Designing a minibinder for a type-4 uracil-DNA glycosylase

Target, a bacterial type-4 uracil-DNA glycosylase: MTHHPSPITDSGDRRGEIMSLDWVPLKARVVACTDCPLHAKRNKTVFGVGDEHADWLFVGEGPGADEDAQGEPFVGQAGKLLDNMLAAIQLKRGTNVYIANILKCRPPGNRNPEPREALQCEPYLHRQIELIHPKLIIALGKVAAANLLATDSSVAGMRGRVHQYRGIPLIVTYHPAYLLRNLADKAKAWADLCFAVRTMAGLDPPPGGT

Starting binder: EDEDEDEGGELSASDLDITPEQLKDMKEYLKKNKGMSDKQVKKAFSSKKAYRKILKEIFEKNQ

Structure prediction before any mutation:
């Protein structure tokens, strides 16, 4: 009597494959990805960078020109501003911080992603979040927030509250690229960072002492 | 300057387009992380000029 097992390779179960990958094969798959039209004009994918066990996860929209050229997130002018924002709350890249984007490939001309592009790329970030197990997610800008929360609300409407992404607390603030030219909104971003620090303290309170 | 309503008073949370809770968090940050007294914090939020100076120190110090 012969046994005929079903094929393990179900057509179209791309999410299932991605969600089974550990860090090394996940990174390799992102580096080689051609699964949406954005691959045609990118120079490099931008996987993400930081502490793979970070409590803090910062999520932006996608690579700009400098990120596309270097293969690392937030390395241009917006990235320098993000570094100042991290320093303002006593954080820095690589130490209890991971930085990623909704998209791994640069859209031509830095346009907003199309819904199908974001949908196709989303499983990579979902898997990264599972592997990191962050305590708090900071969504940087409307594109990141809308994709993580499945909403079309504005940053202004989403700020000042704790949201949830698959049971993980999430706070929304402005994208650093937007803040480069908007002094008043830098003030709001500062308020959001202070709120994030207070929220994190409530999630991991220190032992009852100084 | 002469037309500015905030002469002699503090900016409100609504003036900054934030919640009162967020304003409280910002003031607490200045006290704990910048070592400001209550009087210094009040002055930092007493005018848009003072407030913008603090913003520049936070966001632009690593130019």
């Amino acid at each position: 009597m012969t046994h005929h097992p079903s094929p393990i390779t179900d057509s179209g179960d791309r999410r299932g494959e991605i969600m089974s990958l550990d860090w090394v094969p996940l990174k390799a798959r992102v580096v080689a990805c051609t699964d949406c039209p954005l691959h045609a004009k990118r120079n490099k994918t931008v996987f993400g960078v930081g502490d793979e066990h970070a409590d803090w996860l910062f999520v932006g929209e996608g690579p700009g020109a400098d990120e596309d050229a270097q293969g690392e997130p937030f390395v241009g002018q917006a990235g320098k501003l993000l570094d100042n924002m991290l320093a303002a709350i006593q954080l820095k890249r690589g130490t209890n911080v991971y930085i990623a984007n909704i998209l791994k490939c640069r859209p031509p001309g830095n346009r907003n992603p199309e819904p199908r592009e974001a949908l196709q790329c989303e499983p990579y970030l979902h898997r990264q979040i599972e592997l990191i197990h962050p305590k708090l997610i900071i969504a940087l800008g409307k594109v990141a927030a809308a994709n993580l929360l499945a909403t079309d609300s504005s940053v202004a409407g989403m700020r000042g509250r704790v949201h949830q992404y698959r049971g993980i607390p999430l706070i929304v603030t402005y994208h650093p690229a937007y803040l480069l030219r908007n002094l008043a909104d830098k003030a709001k971003a500062w308020a959001d960072l202070c709120f994030a620090v207070r929220t994190m303290a409530g999630l991991d309170p220190p032992p009852g002492g100084t | 300057e002469d037309e500015d309503e905030d002469e002699g008073g503090e900016l409100s949370a609504s003036d900054l387009d934030i919640t009162p809770e967020q304003l409280k968090d910002m003031k607490e940050y200045l006290k704990k992380n910048k070592g400001m007294s209550d009087k210094q914090v009040k002055k930092a939020f007493s005018s848009k000029k003072a407030y913008r100076k603090i913003l520049k120190e936070i966001f632009e110090k690593n130019q």

All structures here, and every change's effect on binding, are computed rather than measured.

1. What does I18V do in a binder loop, when the starting design has no reliable placement on the target? Prediction: Binding stays about the same in silico. Removing one carbon leaves the placement just as uncertain, and the starting design remains the current lead.

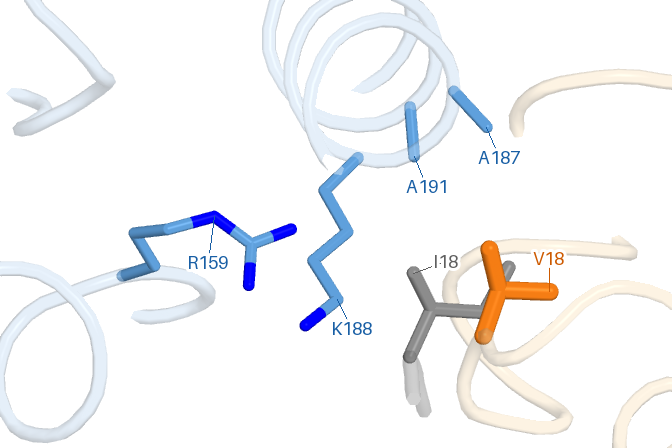
I18V near target Arg159, Ala187, Lys188 and Ala191, with the old side chain gray, the new one orange and target residues blue. The close-ups each come from a single predicted structure, whose polar contacts are dashed; the text counts only contacts that most of the models share.

2. What about Y51F, which removes a hydroxyl from the binder's third helix, where Tyr51 has no assignable contacts? Prediction: The mutant outperforms in silico and becomes the current lead. It adopts a defined position, with Phe51 against target Ala187. A fully nonpolar ring is probably easier to bury beside that methyl group.

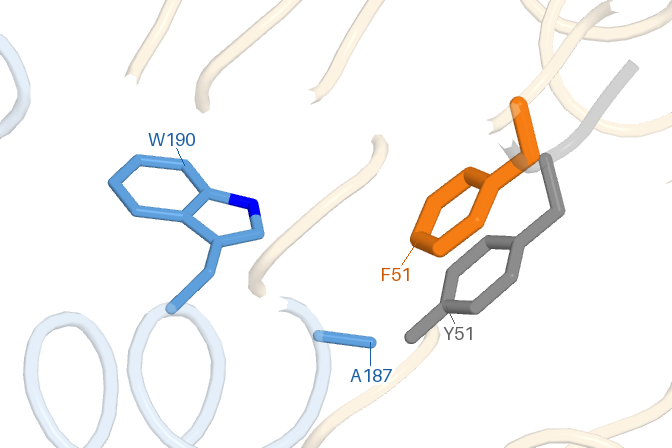
Y51F beside target Ala187 and Trp190.

3. Binder Phe59, also in helix 3, touches target Leu81, Met85, Lys186, Ala189 and Trp190, and its backbone hydrogen-bonds to Asn84. How does F59N fare? Prediction: The change is predicted to impair binding and is dropped. The binder's placement becomes uncertain, plausibly because a small polar amide suits this greasy pocket poorly.

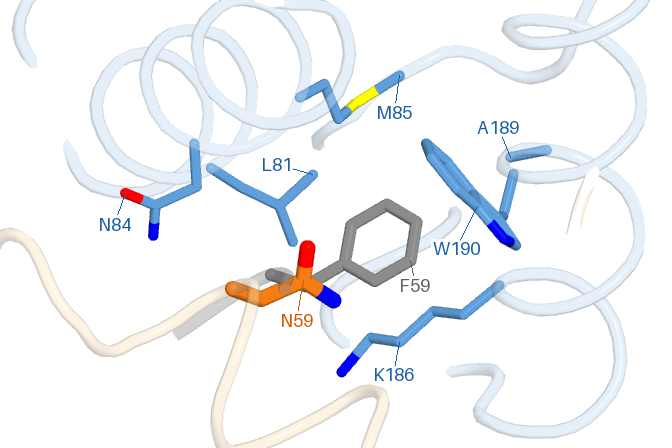
F59N overlaid on the earlier pose, among target Leu81, Asn84, Met85 and Trp190.

4. In binder helix 1, Asp25 touches target Cys194 and forms a salt bridge with Arg198, while Tyr29 meets target Trp190 and Cys194. What follows from D25Q/Y29M? Prediction: Modelled affinity holds roughly steady, and neither change is kept. Gln25 touches Arg198 without the bridge, Met29 contacts target Ile89, Cys194 and Val197, and binder Asn33 gains a hydrogen bond to the backbone of target Ala88. Gains may offset losses.

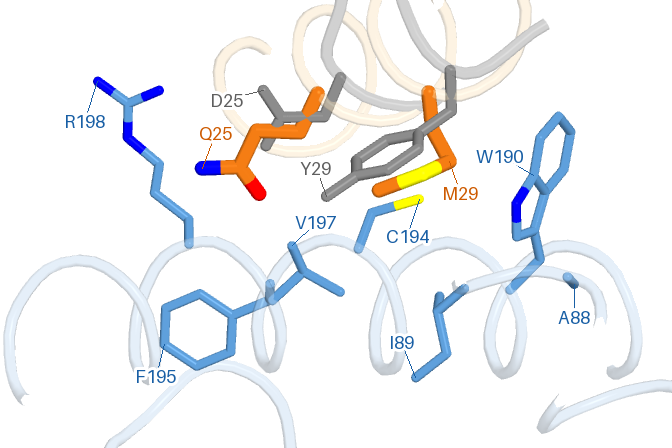
D25Q/Y29M with target Ile89, Trp190, Cys194, Val197 and Arg198.

5. Glu21 in binder helix 1 also forms a salt bridge with target Arg198. What does E21V do? Prediction: Computed binding is much the same, so the current lead stands. Val21 only grazes Arg198, suggesting that this bridge adds little, perhaps because binder Asp25 already pairs with that charge.

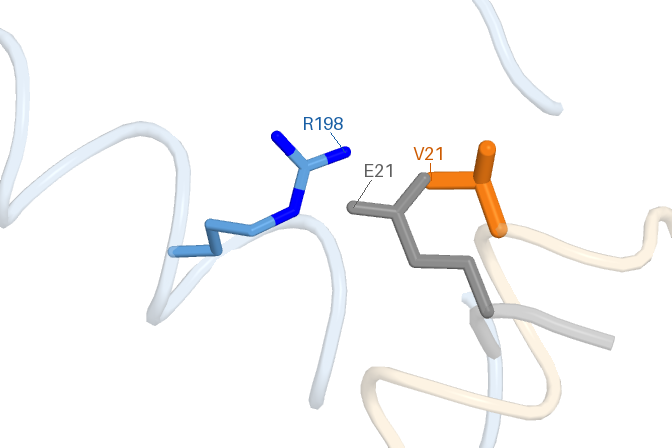
E21V beside target Arg198.

6. Met26 in binder helix 1 rests against target Trp190 and Ala191. How does M26F compare? Prediction: The mutant underperforms badly in silico and is discarded. No dependable bound arrangement emerges, and a rigid ring may not fit where flexible methionine does.

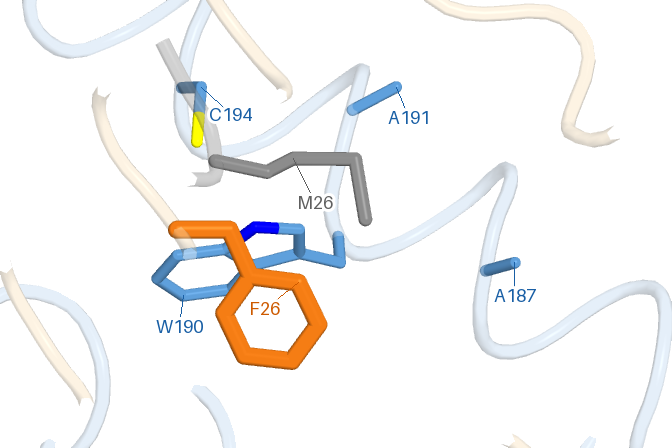
M26F with target Ala187, Trp190, Ala191 and Cys194.

7. And M26W, at that same contact with target Trp190 and Ala191? Prediction: Expected affinity decreases sharply, so Met26 stays. The placement is again unresolved, which supports the idea that this space is too tight for aromatic rings.

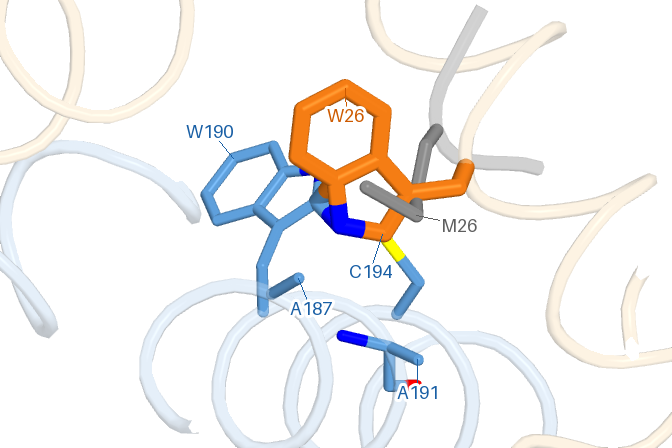
M26W with target Ala187, Trp190, Ala191 and Cys194.

8. Binder loop residue Leu16 makes no lasting contact, while Phe59 fills the pocket around target Met85. What comes of L16F/F59L? Prediction: The mutant roughly matches the current lead in silico and is not adopted. Phe16 brushes target Ala187 and Lys188. Leu59 retains target Met85, Lys186 and the backbone bond to Asn84, though binder Asn62 loses its Asn84 contact. Leucine may be an adequate hydrophobic substitute, unless Phe16 masks a cost.

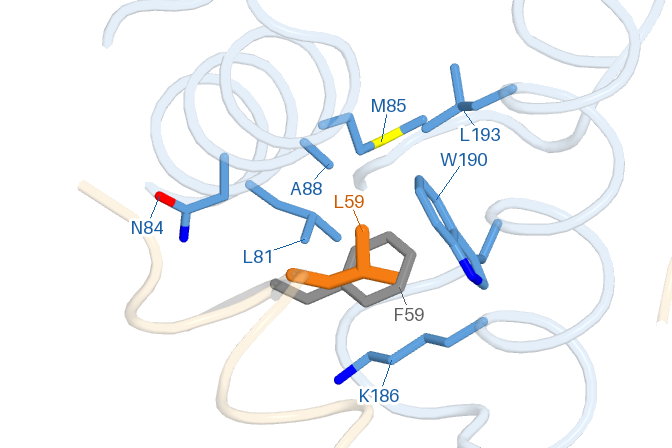
F59L among target Leu81, Asn84, Met85, Lys186 and Trp190.

9. Binder Ile18 touches target Lys188, and Leu55 in helix 3 touches target Ala187. What happens with I18M/L55F? Prediction: The pair is predicted to boost binding greatly, making this the current lead. Met18 adds contact with Ala187, Phe55 spans target Lys186, Ala187 and Trp190, and binder Asp25 reaches target Phe195. Fuller coverage of this target helix probably helps, though the changes' shares are not separated here.

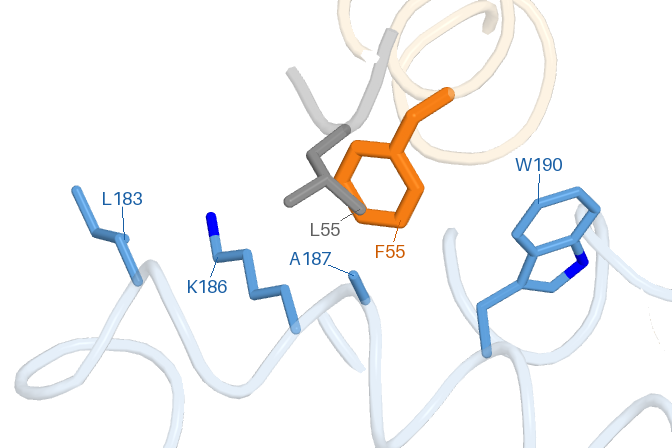
L55F with target Leu183, Lys186, Ala187 and Trp190.

10. Leu30 in binder helix 1 leans on target Trp190. What is the effect of L30A? Prediction: Computed affinity decreases steeply, and Leu30 is retained. Ala30 makes no persistent contact and binder Tyr29 also loses Trp190, although binder Asn62 gains target Ala87. Leucine seems to complete the packing around the tryptophan.

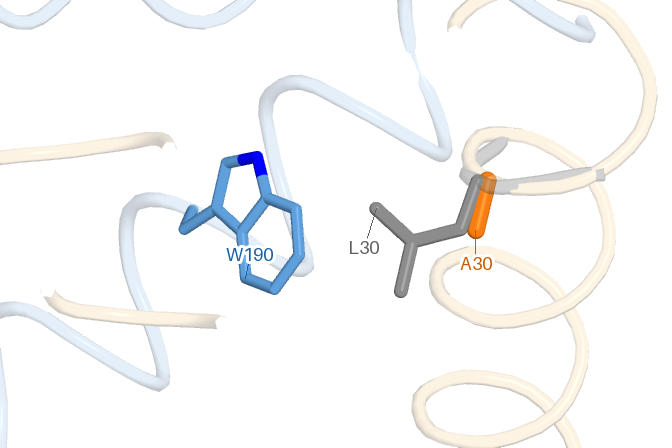
L30A beside target Trp190.

11. Binder Phe55 covers target Lys186, Ala187 and Trp190. How does F55A perform? Prediction: It is predicted to diminish binding severely and is set aside. Ala55 keeps only Ala187 and Trp190. Binder Phe59 gains target Ala189 and Leu193, but binder Asp25 loses target Phe195, and binder Tyr29 loses target Ile89 and Val197. The ring may therefore help seat the whole binder.

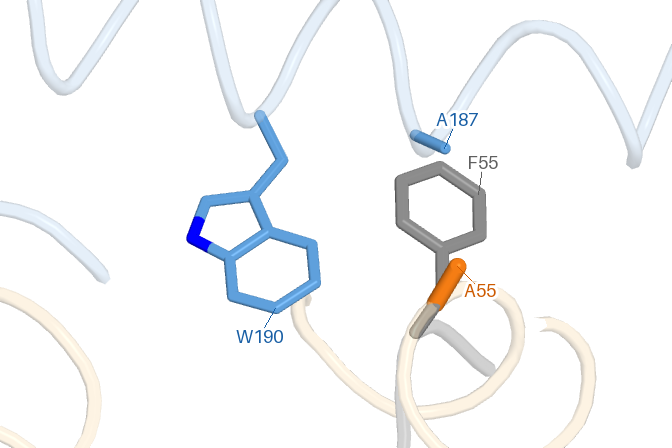
F55A near target Ala187 and Trp190, with the old binder overlaid on the new pose.

12. Binder Phe51 and Phe55 both touch target Ala187 and Trp190. What if both become leucine, in F51L/F55L? Prediction: This mutant underperforms by a wide margin in silico, so both rings stay. It finds no convincing position, perhaps because leucines cover less of the patch. Neither change can be blamed alone.

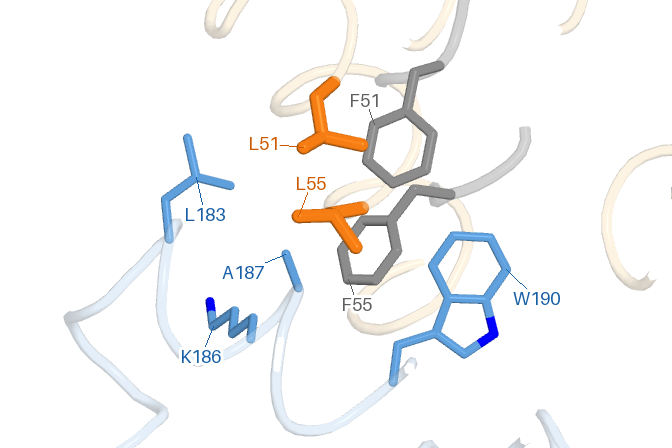
F51L/F55L with target Leu183, Lys186, Ala187 and Trp190.

13. Binder Tyr29 now contacts target Ile89, Trp190, Cys194 and Val197 and hydrogen-bonds to the backbone of Ala88. Where does Y29T leave binding? Prediction: Modelled affinity decreases greatly, and the change is rejected. Thr29 reaches only Cys194, which binder Met26 now also touches. Threonine appears too short to span the site.

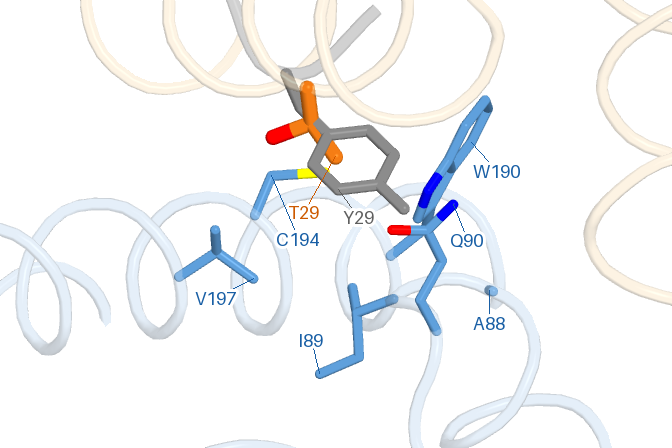
Y29T with target Ala88, Ile89, Trp190, Cys194 and Val197.

14. Binder loop residue Asp17 forms a salt bridge with target Lys188, while Tyr29 stretches from target Ala88 to Val197. What does D17E/Y29M bring? Prediction: The pair is predicted to impair binding heavily and is dropped. No reliable structure explains why. Met29 is tolerated in mutant 4, which casts suspicion on the longer Glu17, but Tyr29 has since gained contacts and may matter more.

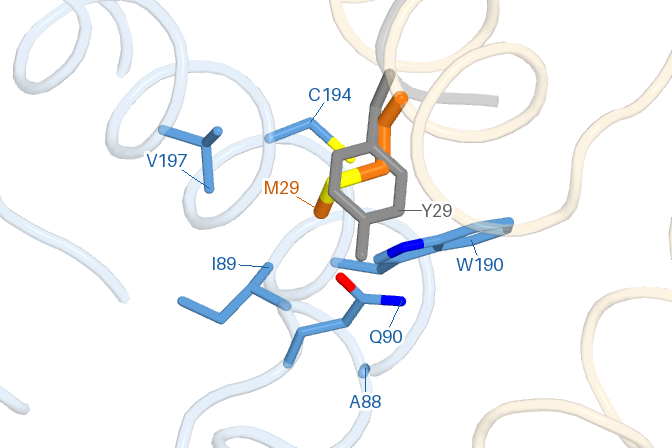
Y29M with target Ala88, Ile89, Trp190, Cys194 and Val197.

15. Binder Asp25 touches target Cys194 and Phe195 and pairs with Arg198, while binder Phe59 meets target Leu81, Met85, Ala88 and Trp190. How about D25E/F59W? Prediction: The mutant falls far below the current lead in silico and is discarded. Its placement is unclear. Either larger side chain could upset a close fit, despite keeping similar chemistry.

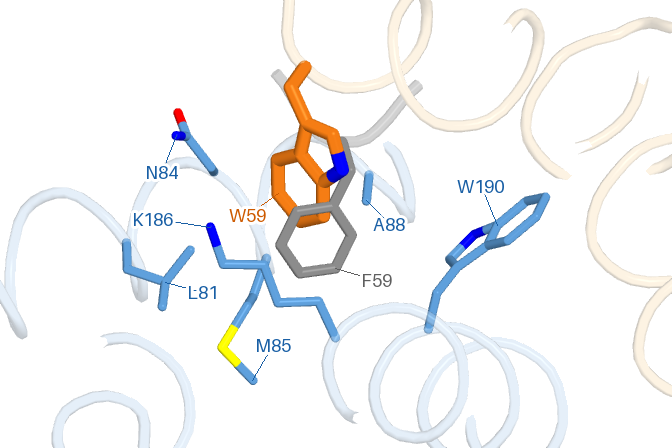
F59W overlaid on the earlier pose, among target Leu81, Met85, Ala88 and Trp190.

16. What does Y29G do, given binder Tyr29's bond to target Ala88 and its packing around Cys194? Prediction: Expected affinity decreases drastically, so tyrosine remains. Gly29 scarcely reaches target Trp190 and Cys194, although binder Met26 gains target Ala187. As with threonine, lost reach is the likely cause, and glycine may also loosen the helix.

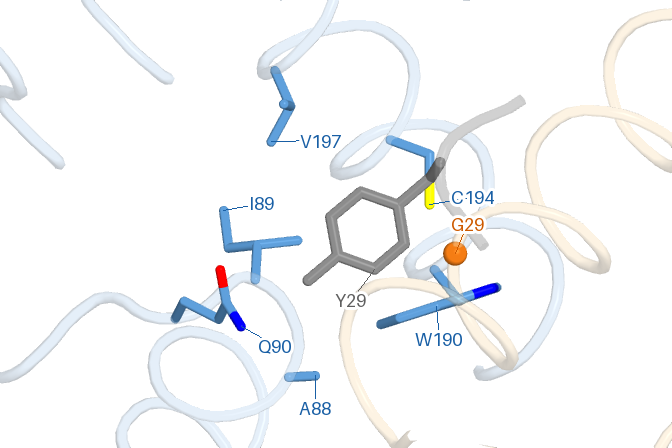
Y29G with target Ala88, Ile89, Trp190, Cys194 and Val197.

17. Lys34 in binder helix 1 lightly brushes target Gln90. How does K34R fare? Prediction: The change is predicted to improve binding and joins the current lead. Arg34 lies against Gln90 and hydrogen-bonds to the backbones of target Ala87 and Ala88. Since the charge is unchanged, the benefit probably comes from arginine's broad guanidinium group reaching carbonyls at the end of the target helix.

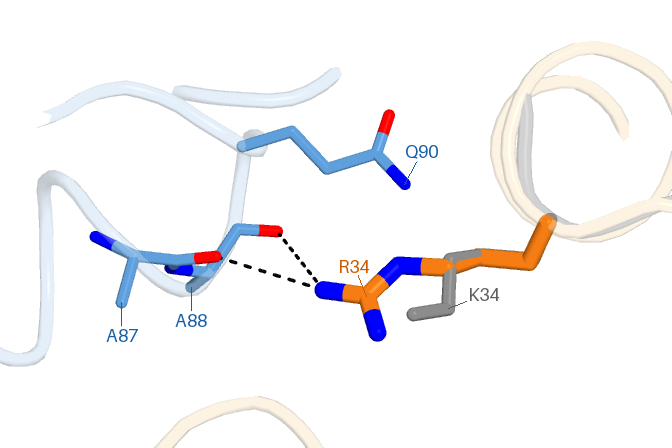
K34R with target Ala87, Ala88 and Gln90.

18. Binder Asp17 pairs with target Lys188, and Phe59 sits among target Leu81, Met85, Ala88, Lys186 and Trp190. What results from D17R/F59Y? Prediction: The pair is predicted to diminish binding sharply, leaving the current lead in place. The mutant has no settled position. Arg17 may repel Lys188, and Tyr59 may bury an unpaired hydroxyl, but their effects cannot be told apart.

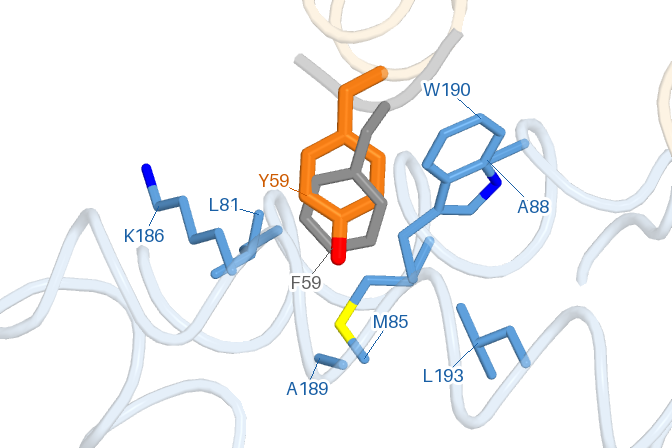
F59Y among target Leu81, Met85, Ala88, Lys186 and Trp190.

The best design is mutant 17, which carries I18M/K34R/Y51F/L55F, has a confidently modelled interface and far outperforms the start in silico: EDEDEDEGGELSASDLDMTPEQLKDMKEYLKKNRGMSDKQVKKAFSSKKAFRKIFKEIFEKNQ

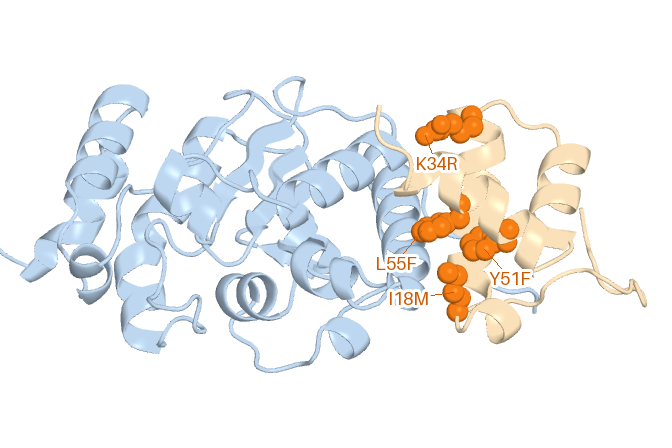
The final complex, with the target pale blue, the binder pale orange and side chains that differ from the start as orange spheres.

The predictions favor a binder that surrounds target Trp190 and Ala187 with well-fitted nonpolar side chains. Binder helix 3 supplies Phe51 and Phe55, alongside Ile58, and helix 1 supplies flexible Met26 and Leu30. Binder Met18 extends this packing, though its own contribution is untested. Binder position 59 suits phenylalanine, or possibly leucine, in the pocket by target Leu81 and Met85. Position 29 calls for a long side chain, with tyrosine offering both packing and a hydrogen bond.

Around this core, the predictions favor binder Arg34 against the target backbone at Ala87 and Ala88. Binder Asp17 and Asp25 pair with target Lys188 and Arg198, respectively, though neither bridge is shown to be essential. The models argue against aromatic rings at binder position 26, small residues at 29, 30 or 55, leucines at both 51 and 55, and asparagine at 59. Replacing Asp17 or enlarging Phe59 also looks risky, although that evidence comes only from paired changes.